# Side-chain swaps in a minibinder designed against HypA

The starting design was a 92-residue minibinder, modelled with its first β-strand paired against the C-terminal strand of the bacterial hydrogenase maturation factor HypA.

Target sequence: MHELGIIVNINKTLAEVAADNGVSRISRVTLELGEVSGIVPELLEDCWKFYRKKTTLLEDAELEIETLPAVTFCEDCGARYETVRFGRQCPQCGSGRTYLLKGNECNIKEIEAC

Starting binder sequence: NLIRIFLARRGDLTVRVALDPENRRVILDIFRDGERIQSAEFYFDDDDDEDEDYDRIYRRKARNYLRRFARRVGLTDPEKKLIDDLIELLEQ

Predicted complex (target, then binder):
Amino acid sequence: MHELGIIVNINKTLAEVAADNGVSRISRVTLELGEVSGIVPELLEDCWKFYRKKTTLLEDAELEIETLPAVTFCEDCGARYETVRFGRQCPQCGSGRTYLLKGNECNIKEIEAC
Amino acid sequence: NLIRIFLARRGDLTVRVALDPENRRVILDIFRDGERIQSAEFYFDDDDDEDEDYDRIYRRKARNYLRRFARRVGLTDPEKKLIDDLIELLEQ
């Protein structure tokens, strides 16, 4: 399960952050989630609710997910366009020489702890 | 003791900034491939303006360190962009 592995990795990072900063409880975690990351936010939240109960560090922690738009860059004409709408083919010039500029993120953005 | 921690990541580089106002400090950690390559701690004495927003002061000090770090360590272009992105986040 893709979302389960993501939560495990996030929890590992949160434990390291807590140890490094001398905190014993996390109250809020904000994730940046790209719209073309392939991650289903609802499933991620369900996994979070289950796994946060395994430690006192996270038992009261709320998960906030900020969805980031996906943007693709055309190498031929320099256009930046909505990835979800046009995919790999540039709507301005028709080029397939494009790459995803952003939208595949799954990163911790902010942690609030004590 | 409420601590706010901000993270930004590009490729193999991760930058983490912890704002710890009760202890009057900012902790900055930089990781590459999960290994800490830089760590800095800034401590603020009582001479700072008491009426000023401590969150804003701590963000400014973190930004100043990040600017110096970007100039001194010889980061790659993607890594410099990460530092710039975190500086921009800390301006908000």

Binder residues I3, I5 and L7 made backbone hydrogen bonds with target A113, I111 and K109, respectively. Their side chains met a hydrophobic surface: I3 lay against target V23, I5 against target V17, and L7 against target I108 and I111. On the strand's other face, binder R4 formed a salt bridge with target E110, which binder F6 also touched. Binder R16 and R36 paired with D20 on a target helix, while binder L2 and L89 rested on target E112 and K109, respectively.

All structures and effects described here came from computational prediction, not measurement. Each candidate was made from the best design so far and compared with it, and every swap refers to a binder residue.

## 1. R4->L

R4, on the first strand, formed the salt bridge with target E110. Swapping in leucine was predicted to leave a far weaker binder, and the starting design was retained. The candidate could not be placed reliably on HypA, so its contacts were unknown. Leucine has no charge to offer a carboxylate, and losing the ion pair was the probable cost.

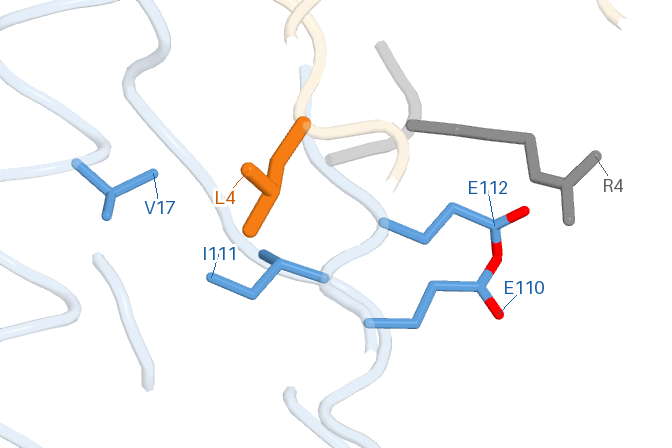
R4->L overlaid on the earlier pose near target E110 and E112, with the old side chain in gray, the new one in orange and target residues in blue. Throughout, dashed lines are the polar contacts of just the one model drawn; a bond that most other predictions lack is treated as absent in the text.

## 2. I5->M

I5 lay against target V17 and shared a backbone hydrogen bond with target I111. The binder with I5->M was a far weaker predicted hit than the starting design and was dropped. No dependable binding mode emerged. Since methionine is also hydrophobic, the site may depend on the compact, β-branched shape of isoleucine, which also suits a strand.

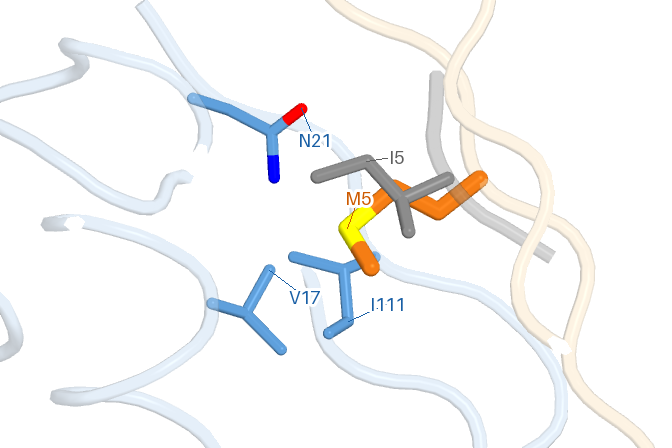
I5->M overlaid on the earlier pose, with target V17, N21 and I111.

## 3. F6->E + R16->Q

F6 rested on target E110, while R16, on the second strand, touched target V17 and formed a salt bridge with target D20. After both swaps, the binder was expected to bind far more loosely, and neither was kept. Its placement was uncertain. Glutamate may have repelled E110, and glutamine could not have preserved the ion pair, but the two effects were not separable.

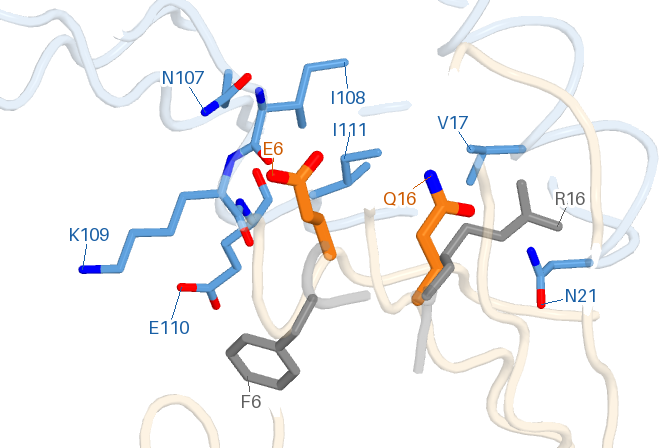
F6->E + R16->Q overlaid on the earlier pose, with target V17, N21, K109 and E110.

## 4. L89->Y

L89, on the binder's second helix, leaned against target K109. Tyrosine here strengthened the modelled interaction, and the candidate became the best design so far. Y89 kept the K109 contact and added a hydrogen bond to target E110. Tyrosine probably suited this charged surface because its ring can lie along a lysine's hydrocarbon stem while its hydroxyl reaches a carboxylate.

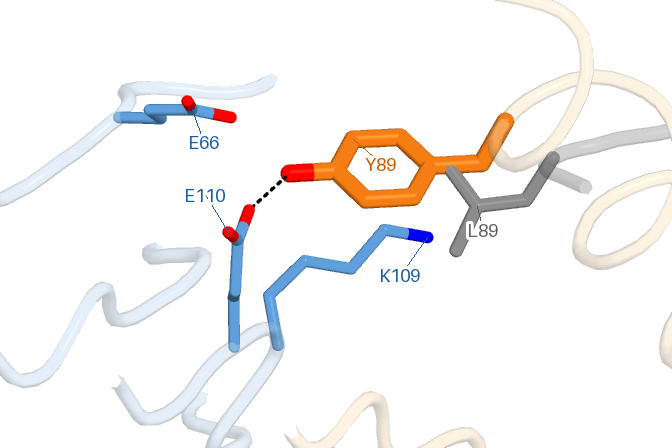
L89->Y with target E66, K109 and E110.

## 5. L7->A

L7 nestled against target I108 and I111, its backbone bonded to target K109. L7->A seemed to diminish predicted affinity sharply, so leucine stayed. The modelled complex was too uncertain to interpret. Alanine can make the same backbone bonds, which suggested that the loss came from leaving the target's isoleucines poorly covered.

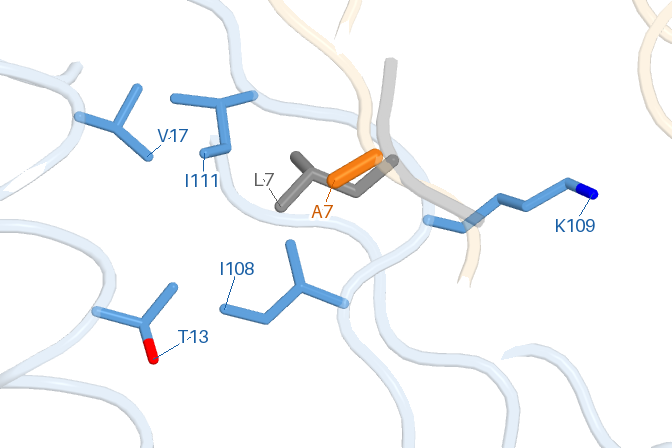
L7->A overlaid on the earlier pose, with target I108, K109 and I111.

## 6. I5->M + L7->Y

In the best design so far, I5 touched target V17 and N21, and L7 touched target I108 and I111. When methionine and tyrosine were introduced, computed binding was greatly weakened, and the pair was discarded. No trustworthy contacts could be assigned. I5->M had already been damaging alone, so this candidate said little about whether tyrosine could fit at position 7.

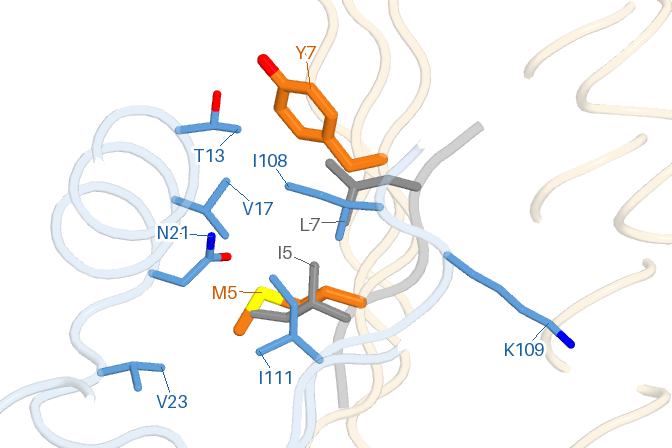
I5->M + L7->Y with target V17, N21, I108 and I111.

## 7. L7->G + R36->E

L7 covered target I108 and I111, and R36, on the fourth strand, paired with target D20. Swapping in glycine and glutamate gave a much weaker binder in the prediction, and neither was carried forward. The candidate found no convincing position on the target. Glycine removes the side chain and loosens a strand, while glutamate would bring like charge toward D20. Either could have contributed.

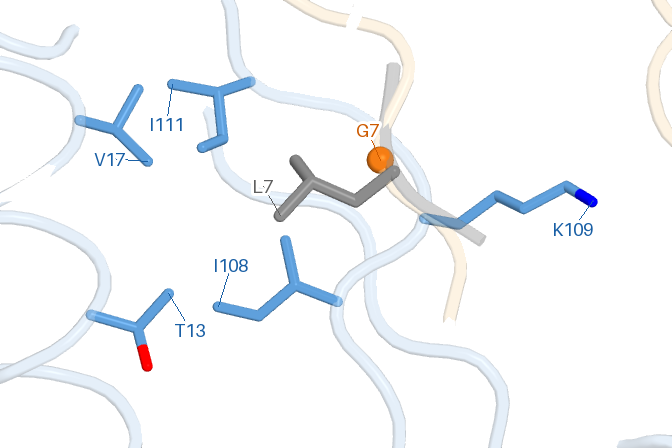
L7->G overlaid on the earlier pose, with target I108, K109 and I111.

## 8. I3->M + I5->G + Y89->K

I3 sat against target V23, I5 against target V17 and N21, and Y89 engaged target K109 and E110. The binder with all three swaps was a far weaker predicted hit and was set aside. Its binding geometry was unresolved. Glycine plausibly left a gap in the hydrophobic row, and lysine may have repelled K109, although no swap could be blamed individually.

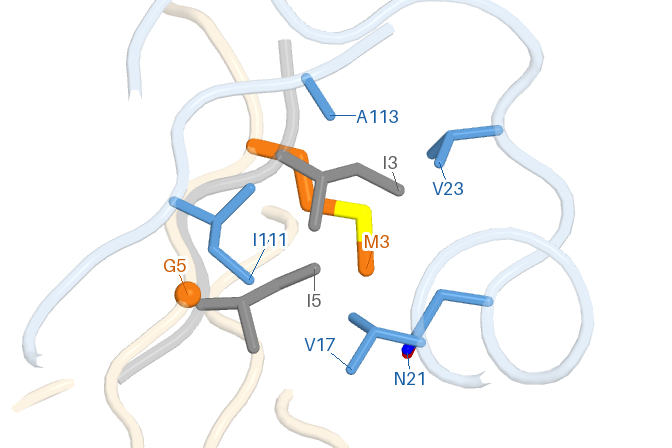
I3->M + I5->G overlaid on the earlier pose, with target V17, V23, I111 and A113.

## 9. I27->V

I27, on the third strand, only grazed target N21. After I27->V, the binder was expected to bind about as before, and the best design so far kept its isoleucine. Valine, shorter by one carbon, made no consistent contact with HypA. The glancing contact had apparently contributed little, and valine preserved the branched, hydrophobic character of the position.

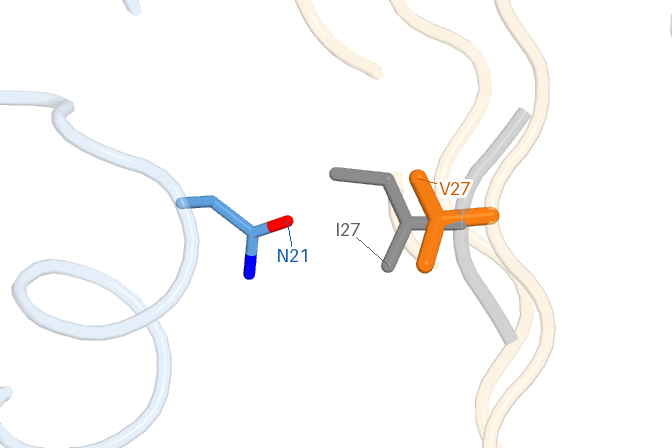
I27->V with target N21.

## 10. F6->R + L7->R + Y89->H

F6 lay on target E110, L7 on target I108 and I111, and Y89 met target K109 and E110. Together the swaps greatly weakened the modelled interaction and were not retained.

R6 still touched E110 but brought positive charge close to K109. R7 kept the backbone bond to K109 without the hydrophobic packing, and H89 merely brushed target E32. Binder I3 also lost contact with target V23. Backbone pairing thus appeared insufficient when the side chains matched their surroundings poorly.

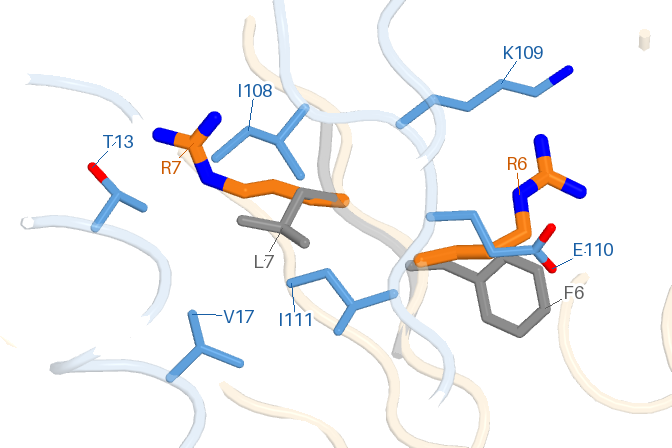
F6->R + L7->R with target I108, K109, E110 and I111.

## 11. F6->P

F6 contacted target E110 from between two binder residues that were backbone-bonded to HypA. F6->P seemed to diminish computed affinity severely, and phenylalanine remained. Proline only skimmed target K109 and E110. Besides offering less surface, it lacks an amide hydrogen and restricts the backbone, so it probably disturbed the pairing strand.

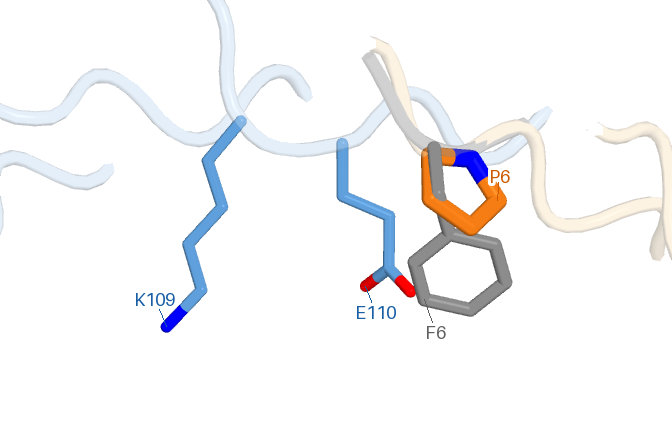
F6->P with target K109 and E110.

## 12. F31->L + K80->R

Neither F31, on the third strand, nor K80, on the second helix, was in regular contact with HypA. When both swaps were introduced, predicted binding improved, and they joined Y89 in the best design so far. L31 and R80 made no lasting target contact either, so the contacts did not explain the gain. An effect through the binder's own fold was possible.

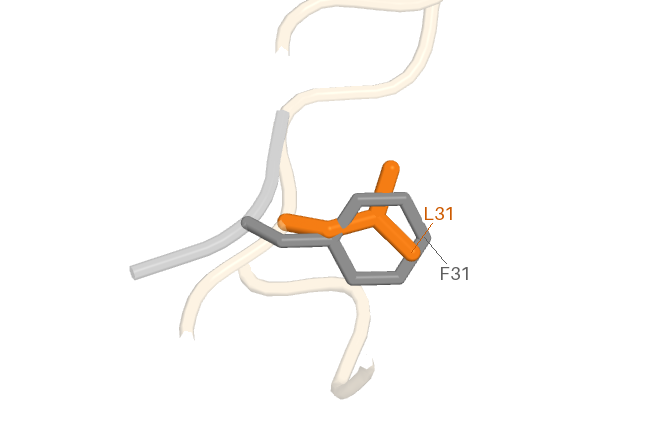
F31->L, with no target residue near enough to be drawn.

## 13. L2->I

L2, in the loop before the first strand, rested against target E112. Swapping in isoleucine was predicted to leave a weaker binder, and the candidate was not taken forward. I2 still touched E112. The swap moved a branch point closer to the backbone, but the contacts gave no clear reason for the decline.

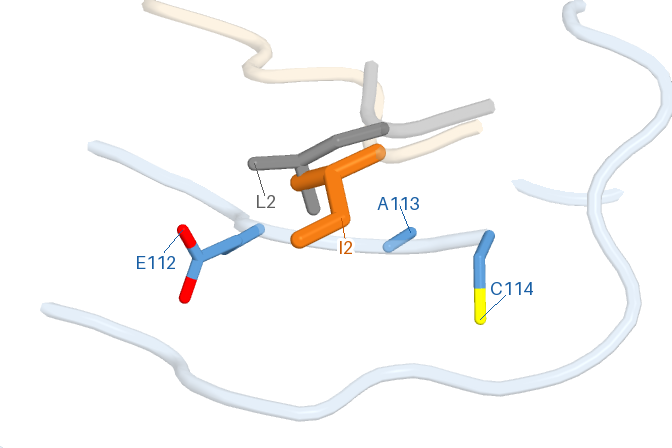
L2->I with target E112, A113 and C114.

## 14. L7->I + S39->R

In the best design so far, L7 touched target I111 and was backbone-bonded to target K109, while S39, on the fourth strand, had no regular target partner. The binder with both swaps was a weaker predicted hit and was dropped.

I7 kept the backbone bond but lay against target I108 instead of I111. R39 gained a hydrogen bond to the backbone of target D20, and binder I3 lost its contact with target V23. Poorer hydrophobic fit may have outweighed the added polar contact.

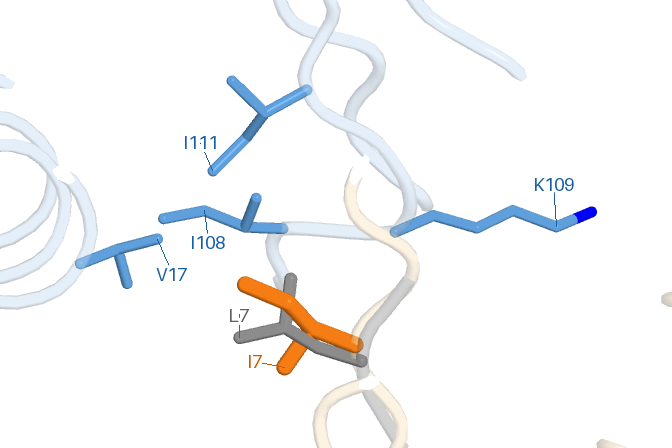
L7->I with target V17, I108, K109 and I111.

## 15. R4->Y + I5->Q

R4 paired with target E110 and touched target E112, although it lay near the like charge of target R28. I5 contacted target V17 and N21. After both swaps, the binder was expected to bind far more loosely, so neither was adopted. No reliable complex was obtained. Any relief of repulsion from R28 was presumably small beside the loss of the salt bridge and the arrival of a polar amide in the hydrophobic row.

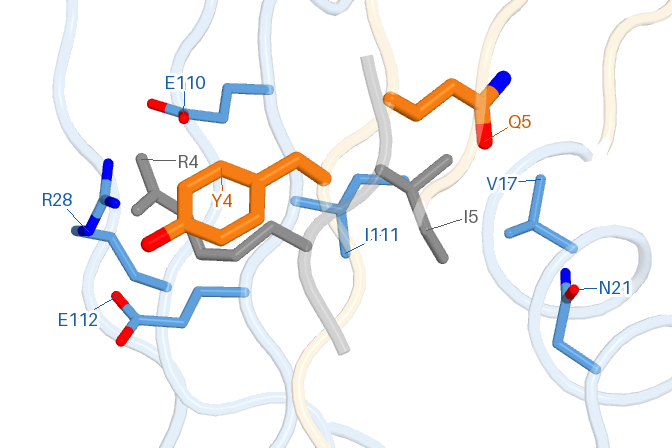
R4->Y + I5->Q with target V17, N21, R28, E110 and E112.

## 16. R16->Y

R16 lay across target V17 and D20, forming a salt bridge with the latter. Tyrosine weakened the modelled interaction, and arginine was kept. Y16 touched both residues and hydrogen-bonded to D20, while packing on target I111 passed from binder L7 to binder I5. A neutral hydroxyl was probably a poorer partner for aspartate than a charged guanidinium, though the shifted packing may also have mattered.

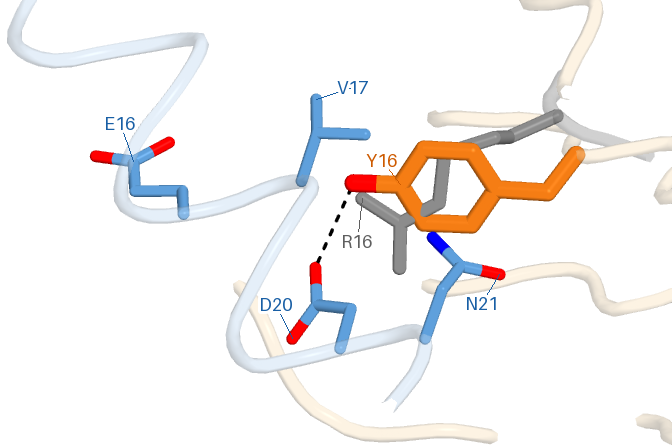
R16->Y with target E16, V17, D20 and N21.

## 17. L2->I + V15->A + Y54->I

L2 touched target E112, whereas V15, on the second strand, and Y54, on the first helix, had no consistent target contact. The combination seemed to enhance predicted affinity and became the best design so far.

I2 stayed on E112, and neither A15 nor I54 engaged HypA steadily. Elsewhere, binder R4 gained a salt bridge with E112, and binder Y89 exchanged its hydrogen bond to target E110 for packing and a hydrogen bond with target E32. Because L2->I alone had been unfavorable, the gain probably required one or both accompanying swaps, perhaps through a small change in how the binder sat.

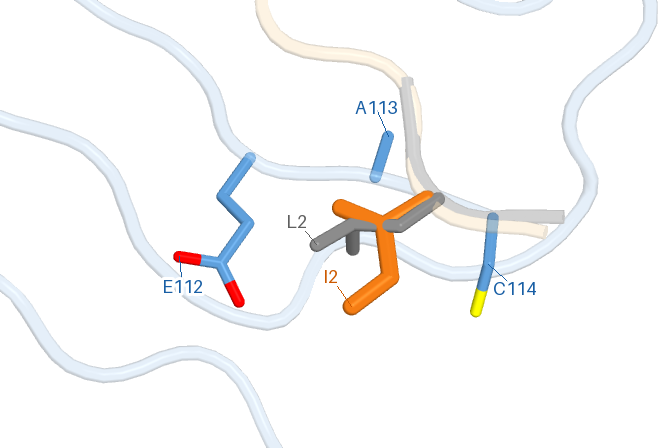
L2->I with target E112, A113 and C114.

## 18. I2->R + L7->I + S39->H

I2 rested on target E112, L7 covered target I108 and I111, and S39 had no regular target partner. When these swaps were introduced, computed binding was weakened, and the previous design stood.

R2 formed a salt bridge with E112, but binder R4 lost its hold on that residue, suggesting that the arginines competed. H39 made no lasting contact. As in candidate 14, I7 touched I108 without I111, and binder I3 came away from target V23. The recurrence pointed toward L7->I, although that swap was never tested alone.

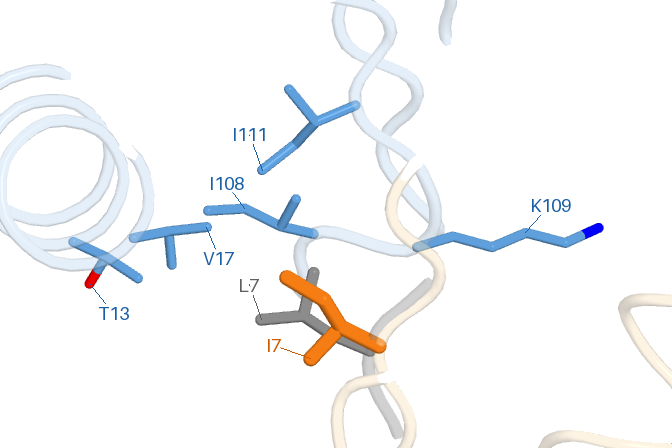
L7->I with target V17, I108, K109 and I111.

## The final design

Candidate 17 was the best overall and was predicted to bind far better than the starting design. It carried L2->I + V15->A + F31->L + Y54->I + K80->R + L89->Y.

Final binder sequence: NIIRIFLARRGDLTARVALDPENRRVILDILRDGERIQSAEFYFDDDDDEDEDIDRIYRRKARNYLRRFARRVGLTDPERKLIDDLIEYLEQ

Its interface was modelled with confidence and preserved the original strand pairing. Unchanged binder residues supplied further polar contacts: R9 hydrogen-bonded to target N107, R59 formed a salt bridge with target E110, and Q92 hydrogen-bonded to target K109.

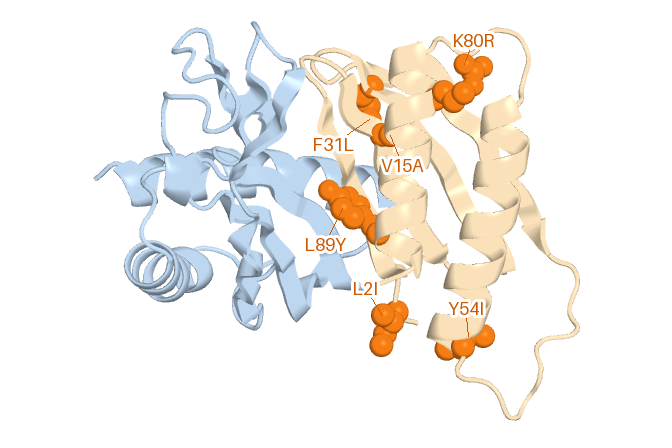
The final complex, with HypA in pale blue, the binder in pale orange and side chains that differ from the start as orange spheres.

## What HypA wants from a binder

The predictions favored a regular binder strand paired with target K109 to A113, with I3, I5 and L7 covering target V23, V17, I108 and I111. Shape and size appeared to matter, since methionine at position 5 and alanine at position 7 were each very costly alone. The evidence for I3 was less direct.

Around that row, they favored positive charge facing the target's acids: binder R4 toward E110 and E112, and binder R16 and R36 toward D20, although R36 was never changed alone. Aromatic residues suited binder positions 6 and 89, with tyrosine at 89 offering both packing and a hydrogen bond. Swaps away from the interface also featured in gains, though only in combinations and without a clear mechanism.

The predictions argued against proline in the pairing strand, against shrinking or reshaping its hydrophobic side chains, and against removing the charge at binder position 4 or 16. Combined swaps further suggested avoiding glycine or polar residues in the hydrophobic row, acidic residues facing target D20 or E110, and added positive charge beside target K109.